# Nanobody replacements against a bacterial acyltransferase

The target is bacterial acyl-[acyl-carrier-protein]--UDP-N-acetylglucosamine O-acyltransferase.

Target sequence: MTTHQTSIISNNATIGGNVSIGQFTTIYDNVIIGDNVTIEGYCEIGVSNNLSEGLPLYIGNNSHIRSHSIFYEGSKFEEGLVTGHRVTVREKTAAEKICR

Starting nanobody, numbered sequentially along the chain: QVQLQESGGGLVQAGGSLRLSCAASGSLSSLDDLGWYRQAPGKQRELVAVIIGGHTKYADSVKGRFTISRDNAKNTVYLQMDSLRPEDTAVYYCNAYPEYDLYNGYWGQGTQVTVSS

Here is the predicted structure of the unmutated complex.
Amino acid sequence: MTTHQTSIISNNATIGGNVSIGQFTTIYDNVIIGDNVTIEGYCEIGVSNNLSEGLPLYIGNNSHIRSHSIFYEGSKFEEGLVTGHRVTVREKTAAEKICR
Amino acid sequence: QVQLQESGGGLVQAGGSLRLSCAASGSLSSLDDLGWYRQAPGKQRELVAVIIGGHTKYADSVKGRFTISRDNAKNTVYLQMDSLRPEDTAVYYCNAYPEYDLYNGYWGQGTQVTVSS
């Protein structure tokens, strides 16, 4: 896993192999990240609230999350998710609704 | 459509063990992602143990005590709960995600686990 010293990664997160996490990105507790994932800087990944019903955020293999994005817990994205910058992904979001 | 049925709950003394089962039936073209969640009275539902994308995740409060497993031949997922504590008292739910991007998946009706001191 490649990180930056300003990244904050929860010990409770489950993170696969060959993952790159950019500067000032936070990975929260209820998060599962697959293999070969790139998460750019200034992201909030797995923000919790009561709408998720305990469901985790899953970001599948080979995904690329661009900078300044906010992902809440409670969505499952299979492999190959690619986003644009500055997206906000609320709980229980289907992949086709995310700006690329 | 997938139907999930939990079983194996009940009353047990602190320090005891239970094994929960969740049998899946219905249209089962793909049932790769599944897990256990629980809700105690007055609390939000929380993740207990899940298998998603080939990854296994446990809540911190249950690590080392609970084990999730799967029997593909029986189309069943299990939660082995050891060293039970009164704070494990809750309704336990099975959840399954049989398709991409289904944001709710399928929930079972729940099974009560009560741990007495």

All structures and effects described here are computed predictions, and none has been confirmed by experiment.

1. Judged against the parent sequence (the best design so far, initially the starting nanobody), p.Glu99Arg confers greatly diminished predicted binding. Glu99, in the binder's CDR3 loop, only grazes target Lys76, and with arginine the binder finds no reliable placement. A positive charge near that lysine may be awkward here, but so faint a contact explains little.

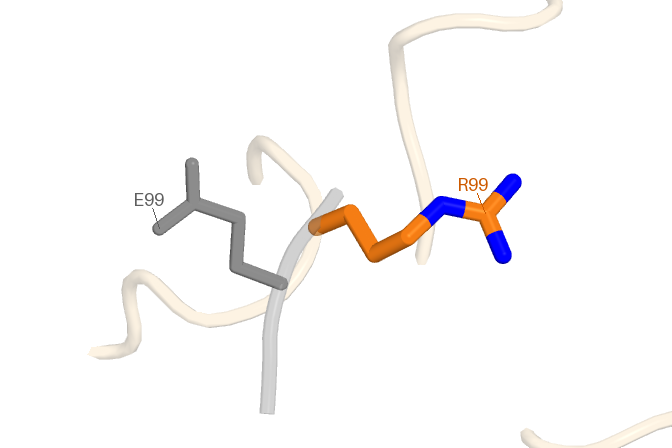
p.Glu99Arg has no target residue near enough to draw; close-ups show the old side chain in gray, the new one in orange and target residues in blue. Here and below, any dashes link polar atoms that lie close in one sampled model; the text counts only contacts that most of the models share.

2. p.Asp33Glu: a much worse binder, by prediction. Asp33, in CDR1, rests against target Lys76 and forms a salt bridge with it, but also lies near the like charge of target Glu78. Glutamate keeps the charge and adds one carbon, yet no dependable pose emerges. The longer acid may fit poorly between these opposite charges.

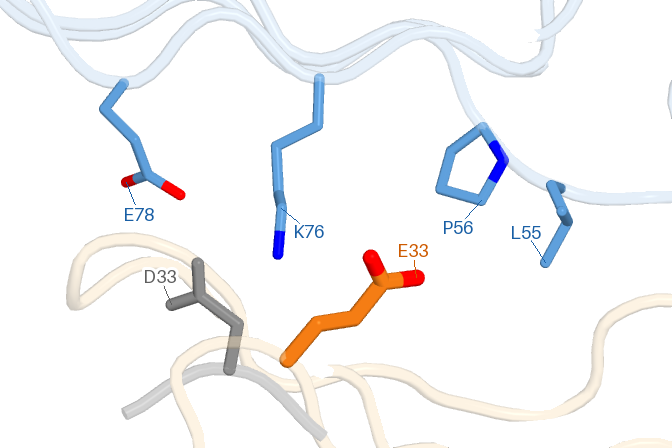
p.Asp33Glu with target Leu55, Pro56, Lys76 and Glu78.

3. Swap in p.Gly53Phe and the nanobody is expected to end up a far weaker binder. Gly53, in CDR2, only brushes target Tyr58. An aromatic ring could in principle add packing there, but in this parent sequence it leaves the binding position uncertain, and the contacts do not reveal why.

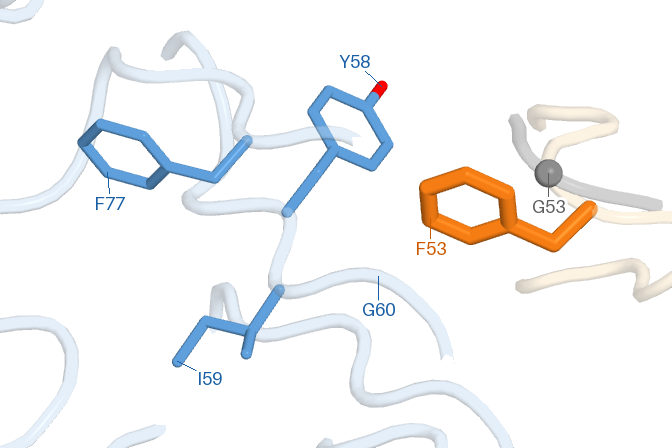
p.Gly53Phe with target Tyr58, Ile59, Gly60 and Phe77.

4. p.Lys57Asn is predicted to disfavor complex formation, and heavily. Lys57, in CDR2, hydrogen-bonds to the backbone of target Asn12 and Asp29 while lying against target Asn30 and Ile32. The asparagine variant has no convincing pose, perhaps because its short side chain cannot reach those backbone oxygens.

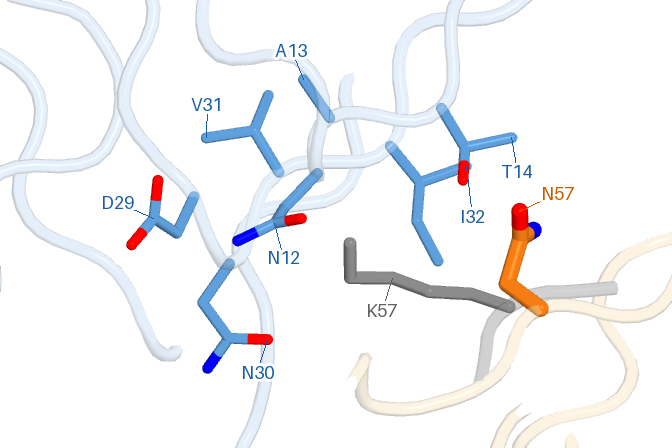
p.Lys57Asn, laid onto the parent sequence's pose, with target Asn12, Asp29, Asn30 and Ile32.

5. Carrying p.Lys57Met/p.Tyr97Trp, the modelled complex appears far less stable than that of the parent sequence, and its arrangement is unresolved. Methionine resembles the stem of Lys57 but lacks the amine that bonds to the target backbone. Tryptophan enlarges CDR3 residue Tyr97, which sits against target Leu55 and Lys76 and bonds to the latter through its backbone. Either replacement could be responsible.

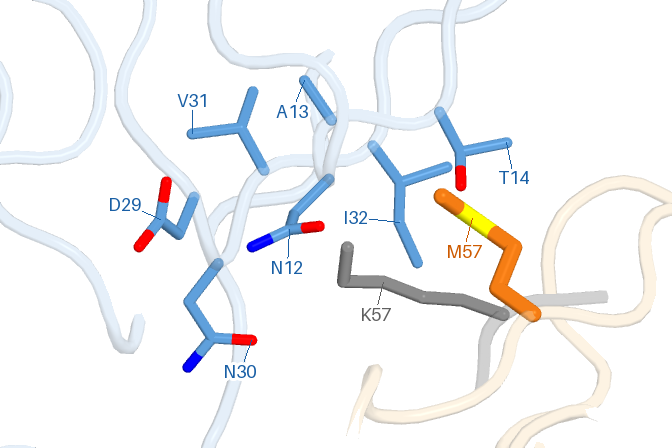
p.Lys57Met, laid onto the parent sequence's pose, with target Asn12, Asp29, Asn30 and Ile32.

6. Relative to the parent sequence, p.Lys57Gln is predicted to bind much worse. Glutamine is longer than asparagine and can donate hydrogen bonds, yet it too gives no trustworthy pose. The three neutral substitutes together suggest that the backbone of target Asn12 and Asp29 suits lysine's combination of reach and positive charge.

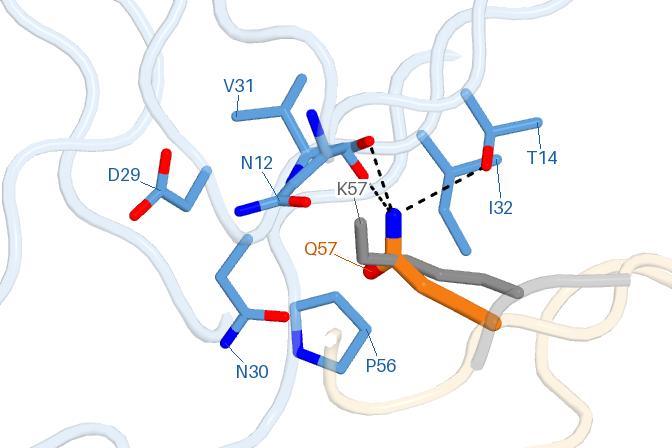
p.Lys57Gln with target Asn12, Asp29, Asn30, Ile32 and Pro56.

7. Judged against the parent sequence, p.Asp33Lys/p.Tyr100Phe confers sharply diminished predicted binding, with no settled pose. Lysine at binder position 33 turns the attraction to target Lys76 into a potential repulsion. Tyr100, in CDR3, has no consistent target contact to lose, so the charge reversal is the likelier cause, though this step cannot separate them.

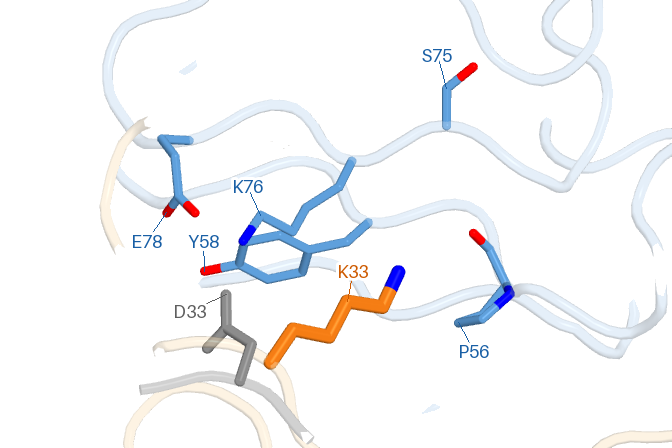
p.Asp33Lys, laid onto the parent sequence's pose, with target Tyr58, Lys76 and Glu78.

8. p.Gly53Lys/p.Asn95Leu: a far worse binder in the prediction. Binder Gly53 and Asn95, the latter at the base of CDR3, only skim target Tyr58 and Leu55, respectively. One gains a long charged side chain and the other turns hydrophobic, and the variant cannot be placed with confidence. The old contacts are too slight to explain this.

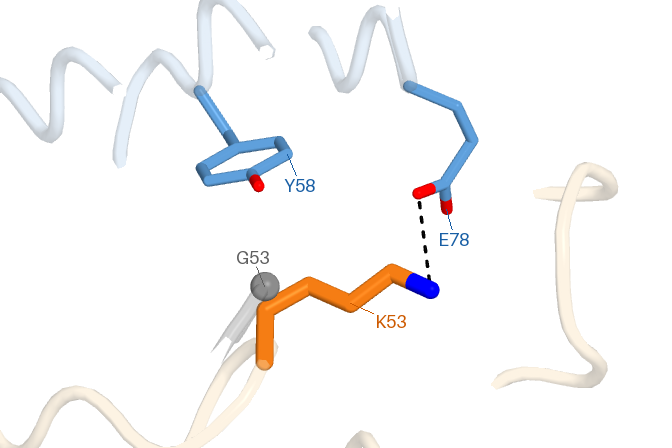
p.Gly53Lys with target Tyr58 and Glu78.

9. Swap in p.Ile52Gln and the nanobody is predicted to become a much weaker binder. Ile52, in CDR2, nestles among target Ile32, Pro56, Tyr58 and Lys76, whose rings and carbon chains offer a largely nonpolar surface. A polar amide is presumably a poor match, and no reliable pose remains.

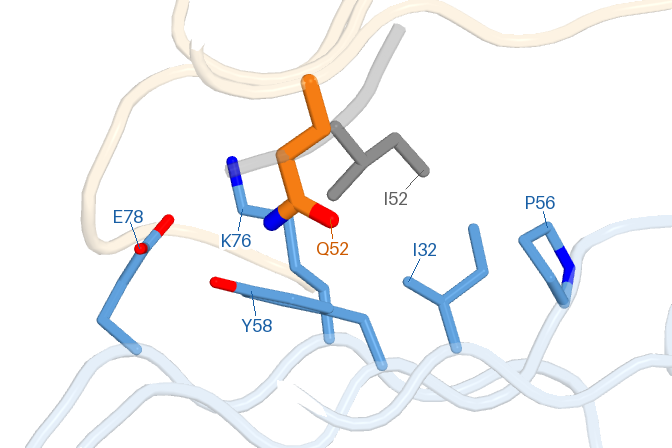
p.Ile52Gln, laid onto the parent sequence's pose, with target Ile32, Pro56, Tyr58 and Lys76.

10. p.Asp33Asn/p.Asp101Tyr is expected to disfavor complex formation. Asparagine keeps the shape of binder Asp33 but cannot form its salt bridge with target Lys76. Tyrosine adds bulk at CDR3 position 101, where aspartate lightly touches target Lys76 and Ala94. The pose is again uncertain, neither replacement can be singled out, and the starting nanobody remains the parent sequence.

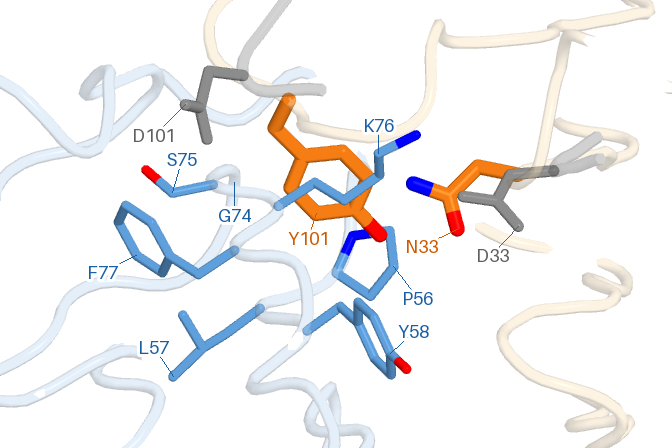
p.Asp33Asn/p.Asp101Tyr, laid onto the parent sequence's pose, with target Pro56, Tyr58, Ser75 and Lys76.

11. Carrying p.Asp33Thr/p.Gly53Phe, the predicted complex appears far more stable than that of the parent sequence. Thr33 hydrogen-bonds to target Lys76, while binder Asp32 takes over the salt bridge. Phe53 lies against target Tyr58, Lys76 and Glu78, a surface glycine could hardly reach. The binder also shifts: its framework Tyr37 leaves target Gly54, Leu55 and Pro56, and its Leu47 picks up Gly54. Since Phe53 alone fares badly in step 3, its setting evidently matters, and a small neutral residue at 33 may permit the new pose. Thr33 is never tested alone. This pair enters the parent sequence.

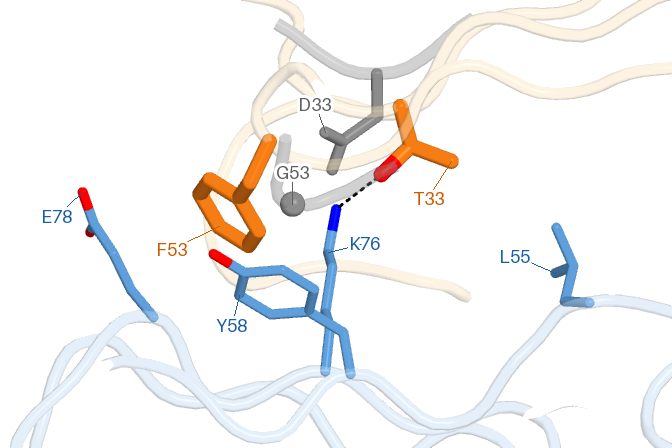
p.Asp33Thr/p.Gly53Phe, with the old binder laid onto the new pose, beside target Leu55, Tyr58, Lys76 and Glu78.

12. Relative to the new parent sequence, p.Asp101Leu/p.Leu102Gln is predicted to bind worse. In the shifted pose, binder Asp101 bonds through its backbone to target Lys76. Binder Leu102 fits against target Ser75, Lys76, Lys92 and Ala94, adding a backbone hydrogen bond to Lys92. Afterward, Leu101 merely grazes target Thr93 and Gln102 grazes Lys92. Moving the hydrophobic side chain one place along seems to loosen this stretch of CDR3, and the pair is dropped.

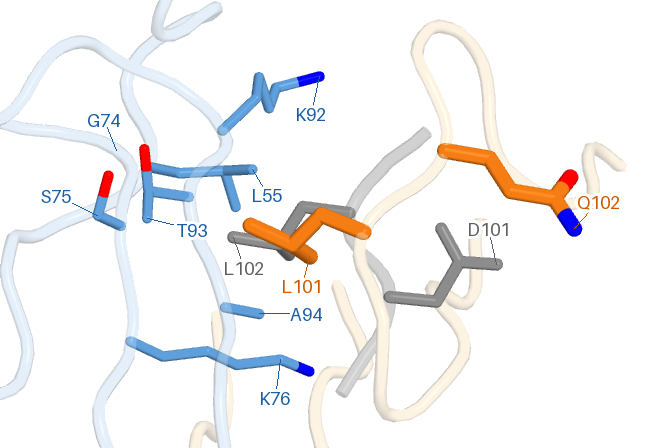
p.Asp101Leu/p.Leu102Gln with target Ser75, Lys76, Lys92, Thr93 and Ala94.

13. Judged against the parent sequence, p.Ile52Val/p.Tyr103Met confers essentially no change in predicted binding. Valine preserves the binder's packing on target Tyr58 and Lys76 and also meets Pro56. Methionine, in CDR3, leans on target Lys92 as tyrosine does, although binder Asp101 loses its backbone bond to Lys76. Both positions seem to tolerate these nonpolar substitutes, but neither is carried forward.

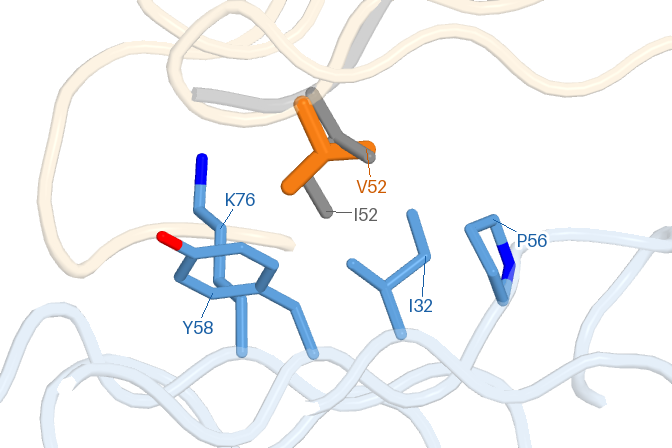
p.Ile52Val with target Ile32, Pro56, Tyr58 and Lys76.

14. p.Glu99Arg/p.Tyr103Arg: a better binder, as modelled. Where binder Glu99 only brushes target Lys76, Arg99 rests on target Glu78 and forms a salt bridge. Arg103 keeps the packing on target Lys92 and adds a hydrogen bond to its backbone. These gains apparently outweigh the loss of binder Asp101's bond to Lys76 and Leu102's contact with Ala94. Arg99 alone fares badly in step 1, so the shifted pose or Arg103 may be what makes it workable. Both arginines join the parent sequence.

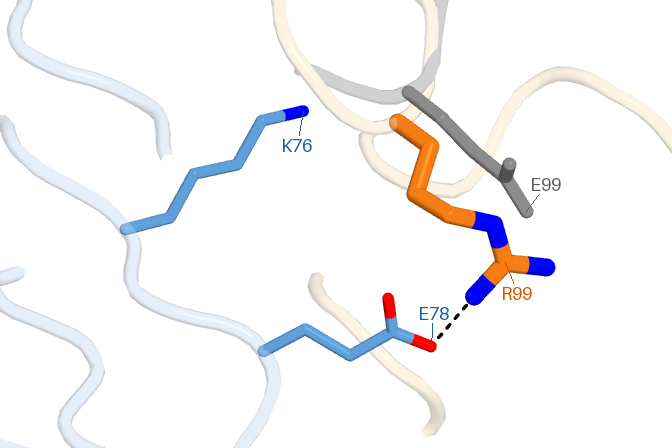
p.Glu99Arg with target Lys76 and Glu78.

15. Swap in p.Phe53Glu/p.His55Ile and the nanobody is expected to end up a weaker binder. The new glutamate keeps phenylalanine's three neighbors and forms a salt bridge with target Lys76, but sits near the negative charge of target Glu78, as binder Asp32 now does too. At CDR2 position 55, isoleucine retains histidine's contact with target Ile32 but loses Tyr58. Binder Thr33 and Pro98 both lose their hydrogen bonds to Lys76. New bonds from binder Tyr37 and Tyr97 to the target's Glu53 apparently do not compensate, and the parent sequence stays.

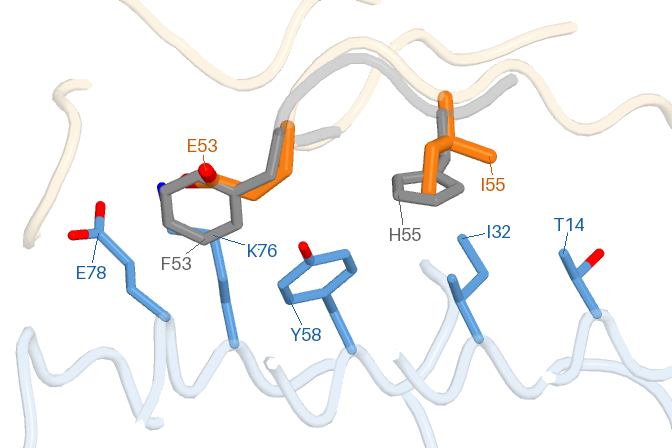
p.Phe53Glu/p.His55Ile with target Ile32, Tyr58, Lys76 and Glu78.

16. As modelled, p.Phe53Tyr likely leaves complex formation about unaffected. The ring still covers target Tyr58, Lys76 and Glu78, and the added hydroxyl makes no hydrogen bond to the target. Binder Tyr97 gains packing on target Leu55, while Arg99 loses some on Glu78. The ring seems to be the useful part, and phenylalanine is retained.

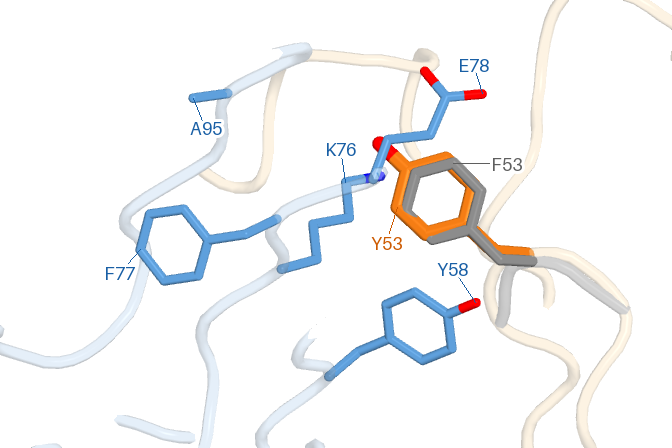
p.Phe53Tyr with target Tyr58, Lys76, Phe77, Glu78 and Ala95.

17. Carrying p.Tyr97Gln/p.Tyr100Phe, the computed complex appears much less stable than that of the parent sequence. Binder Tyr100 now hydrogen-bonds to target Glu78 and Glu96 and packs against both and Ala95; phenylalanine keeps only the packing on Glu96. Position 97 touches the target lightly before and after, yet binder Leu47, Arg99 and Leu102 all lose contacts. Tyr97 may help support the loop, or a ring without a hydroxyl may sit badly between two acids. Neither replacement is kept.

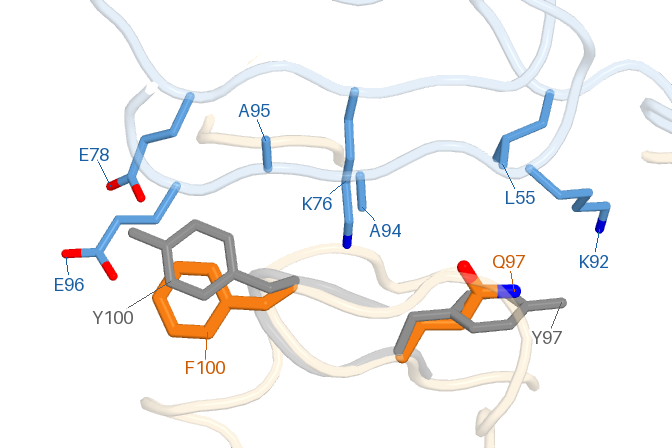
p.Tyr97Gln/p.Tyr100Phe with target Leu55, Lys76, Glu78, Ala95 and Glu96.

18. Relative to the parent sequence, p.Tyr100Gly is predicted to bind better. Glycine gives up tyrosine's hydrogen bonds and only skims target Lys76, Ala94, Ala95 and Glu96. However, binder Arg99 gains a second salt bridge, to Glu96, and Asp101 recovers its backbone bond to Lys76, while Asp32, Ile52 and His55 shed some packing. Removing the ring plausibly gives the arginine room and lets CDR3 settle. Tyrosine's own bonds are thus dispensable, and their loss alone is unlikely to explain step 17. Glycine is kept.

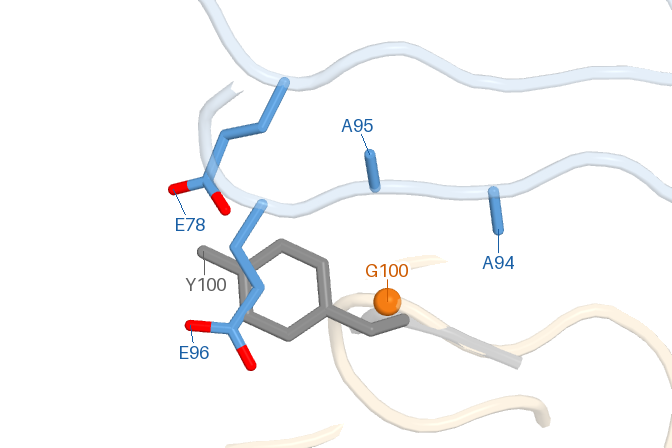
p.Tyr100Gly with target Glu78, Ala94, Ala95 and Glu96.

The best design overall carries p.Asp33Thr/p.Gly53Phe/p.Glu99Arg/p.Tyr100Gly/p.Tyr103Arg. It has a confidently modelled interface and is predicted to bind far better than the starting nanobody.

Final sequence: QVQLQESGGGLVQAGGSLRLSCAASGSLSSLDTLGWYRQAPGKQRELVAVIIFGHTKYADSVKGRFTISRDNAKNTVYLQMDSLRPEDTAVYYCNAYPRGDLRNGYWGQGTQVTVSS

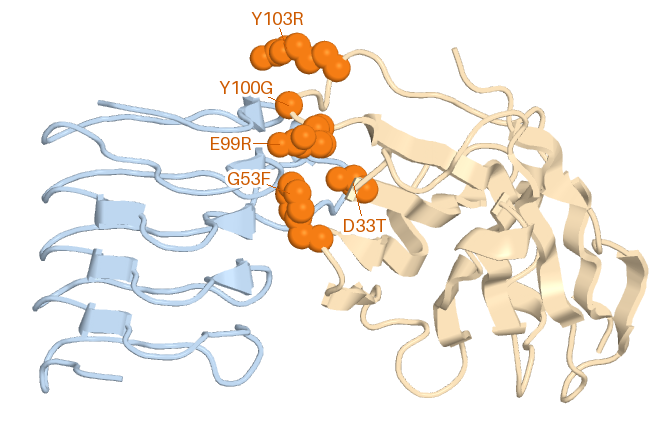
The whole final complex, with the target in pale blue, the binder in pale orange and the side chains that differ from the start as orange spheres.

The predictions favor a binder built around target Lys76, with a salt bridge from Asp32, a hydrogen bond from a small neutral Thr33, and backbone bonds from Pro98 and Asp101. Beside it, target Tyr58 suits a branched hydrophobic residue at binder position 52 and, together with Thr33, an aromatic ring at 53. Binder Lys57 supplies a long, positive side chain for the backbone of target Asn12 and Asp29. In the framework, Arg45 pairs with target Glu53, and Leu47 rests on target Gly54 and Leu55.

In CDR3, the predictions favor Arg99 reaching target Glu78 and Glu96, with glycine next door at 100. They also favor a hydrophobic Leu102 against target Ser75, Lys76, Lys92 and Ala94, and Arg103 bonding to the backbone of Lys92.

They argue against neutral substitutes for binder Lys57, a polar residue at 52 and a long charged one at 33. Less certainly, since these come in pairs, they discourage an acid at 53 and glutamine at 97 or 102. Phe53 and Arg99 should not be expected to help in isolation: each lowers predicted binding sharply when placed alone in the starting nanobody.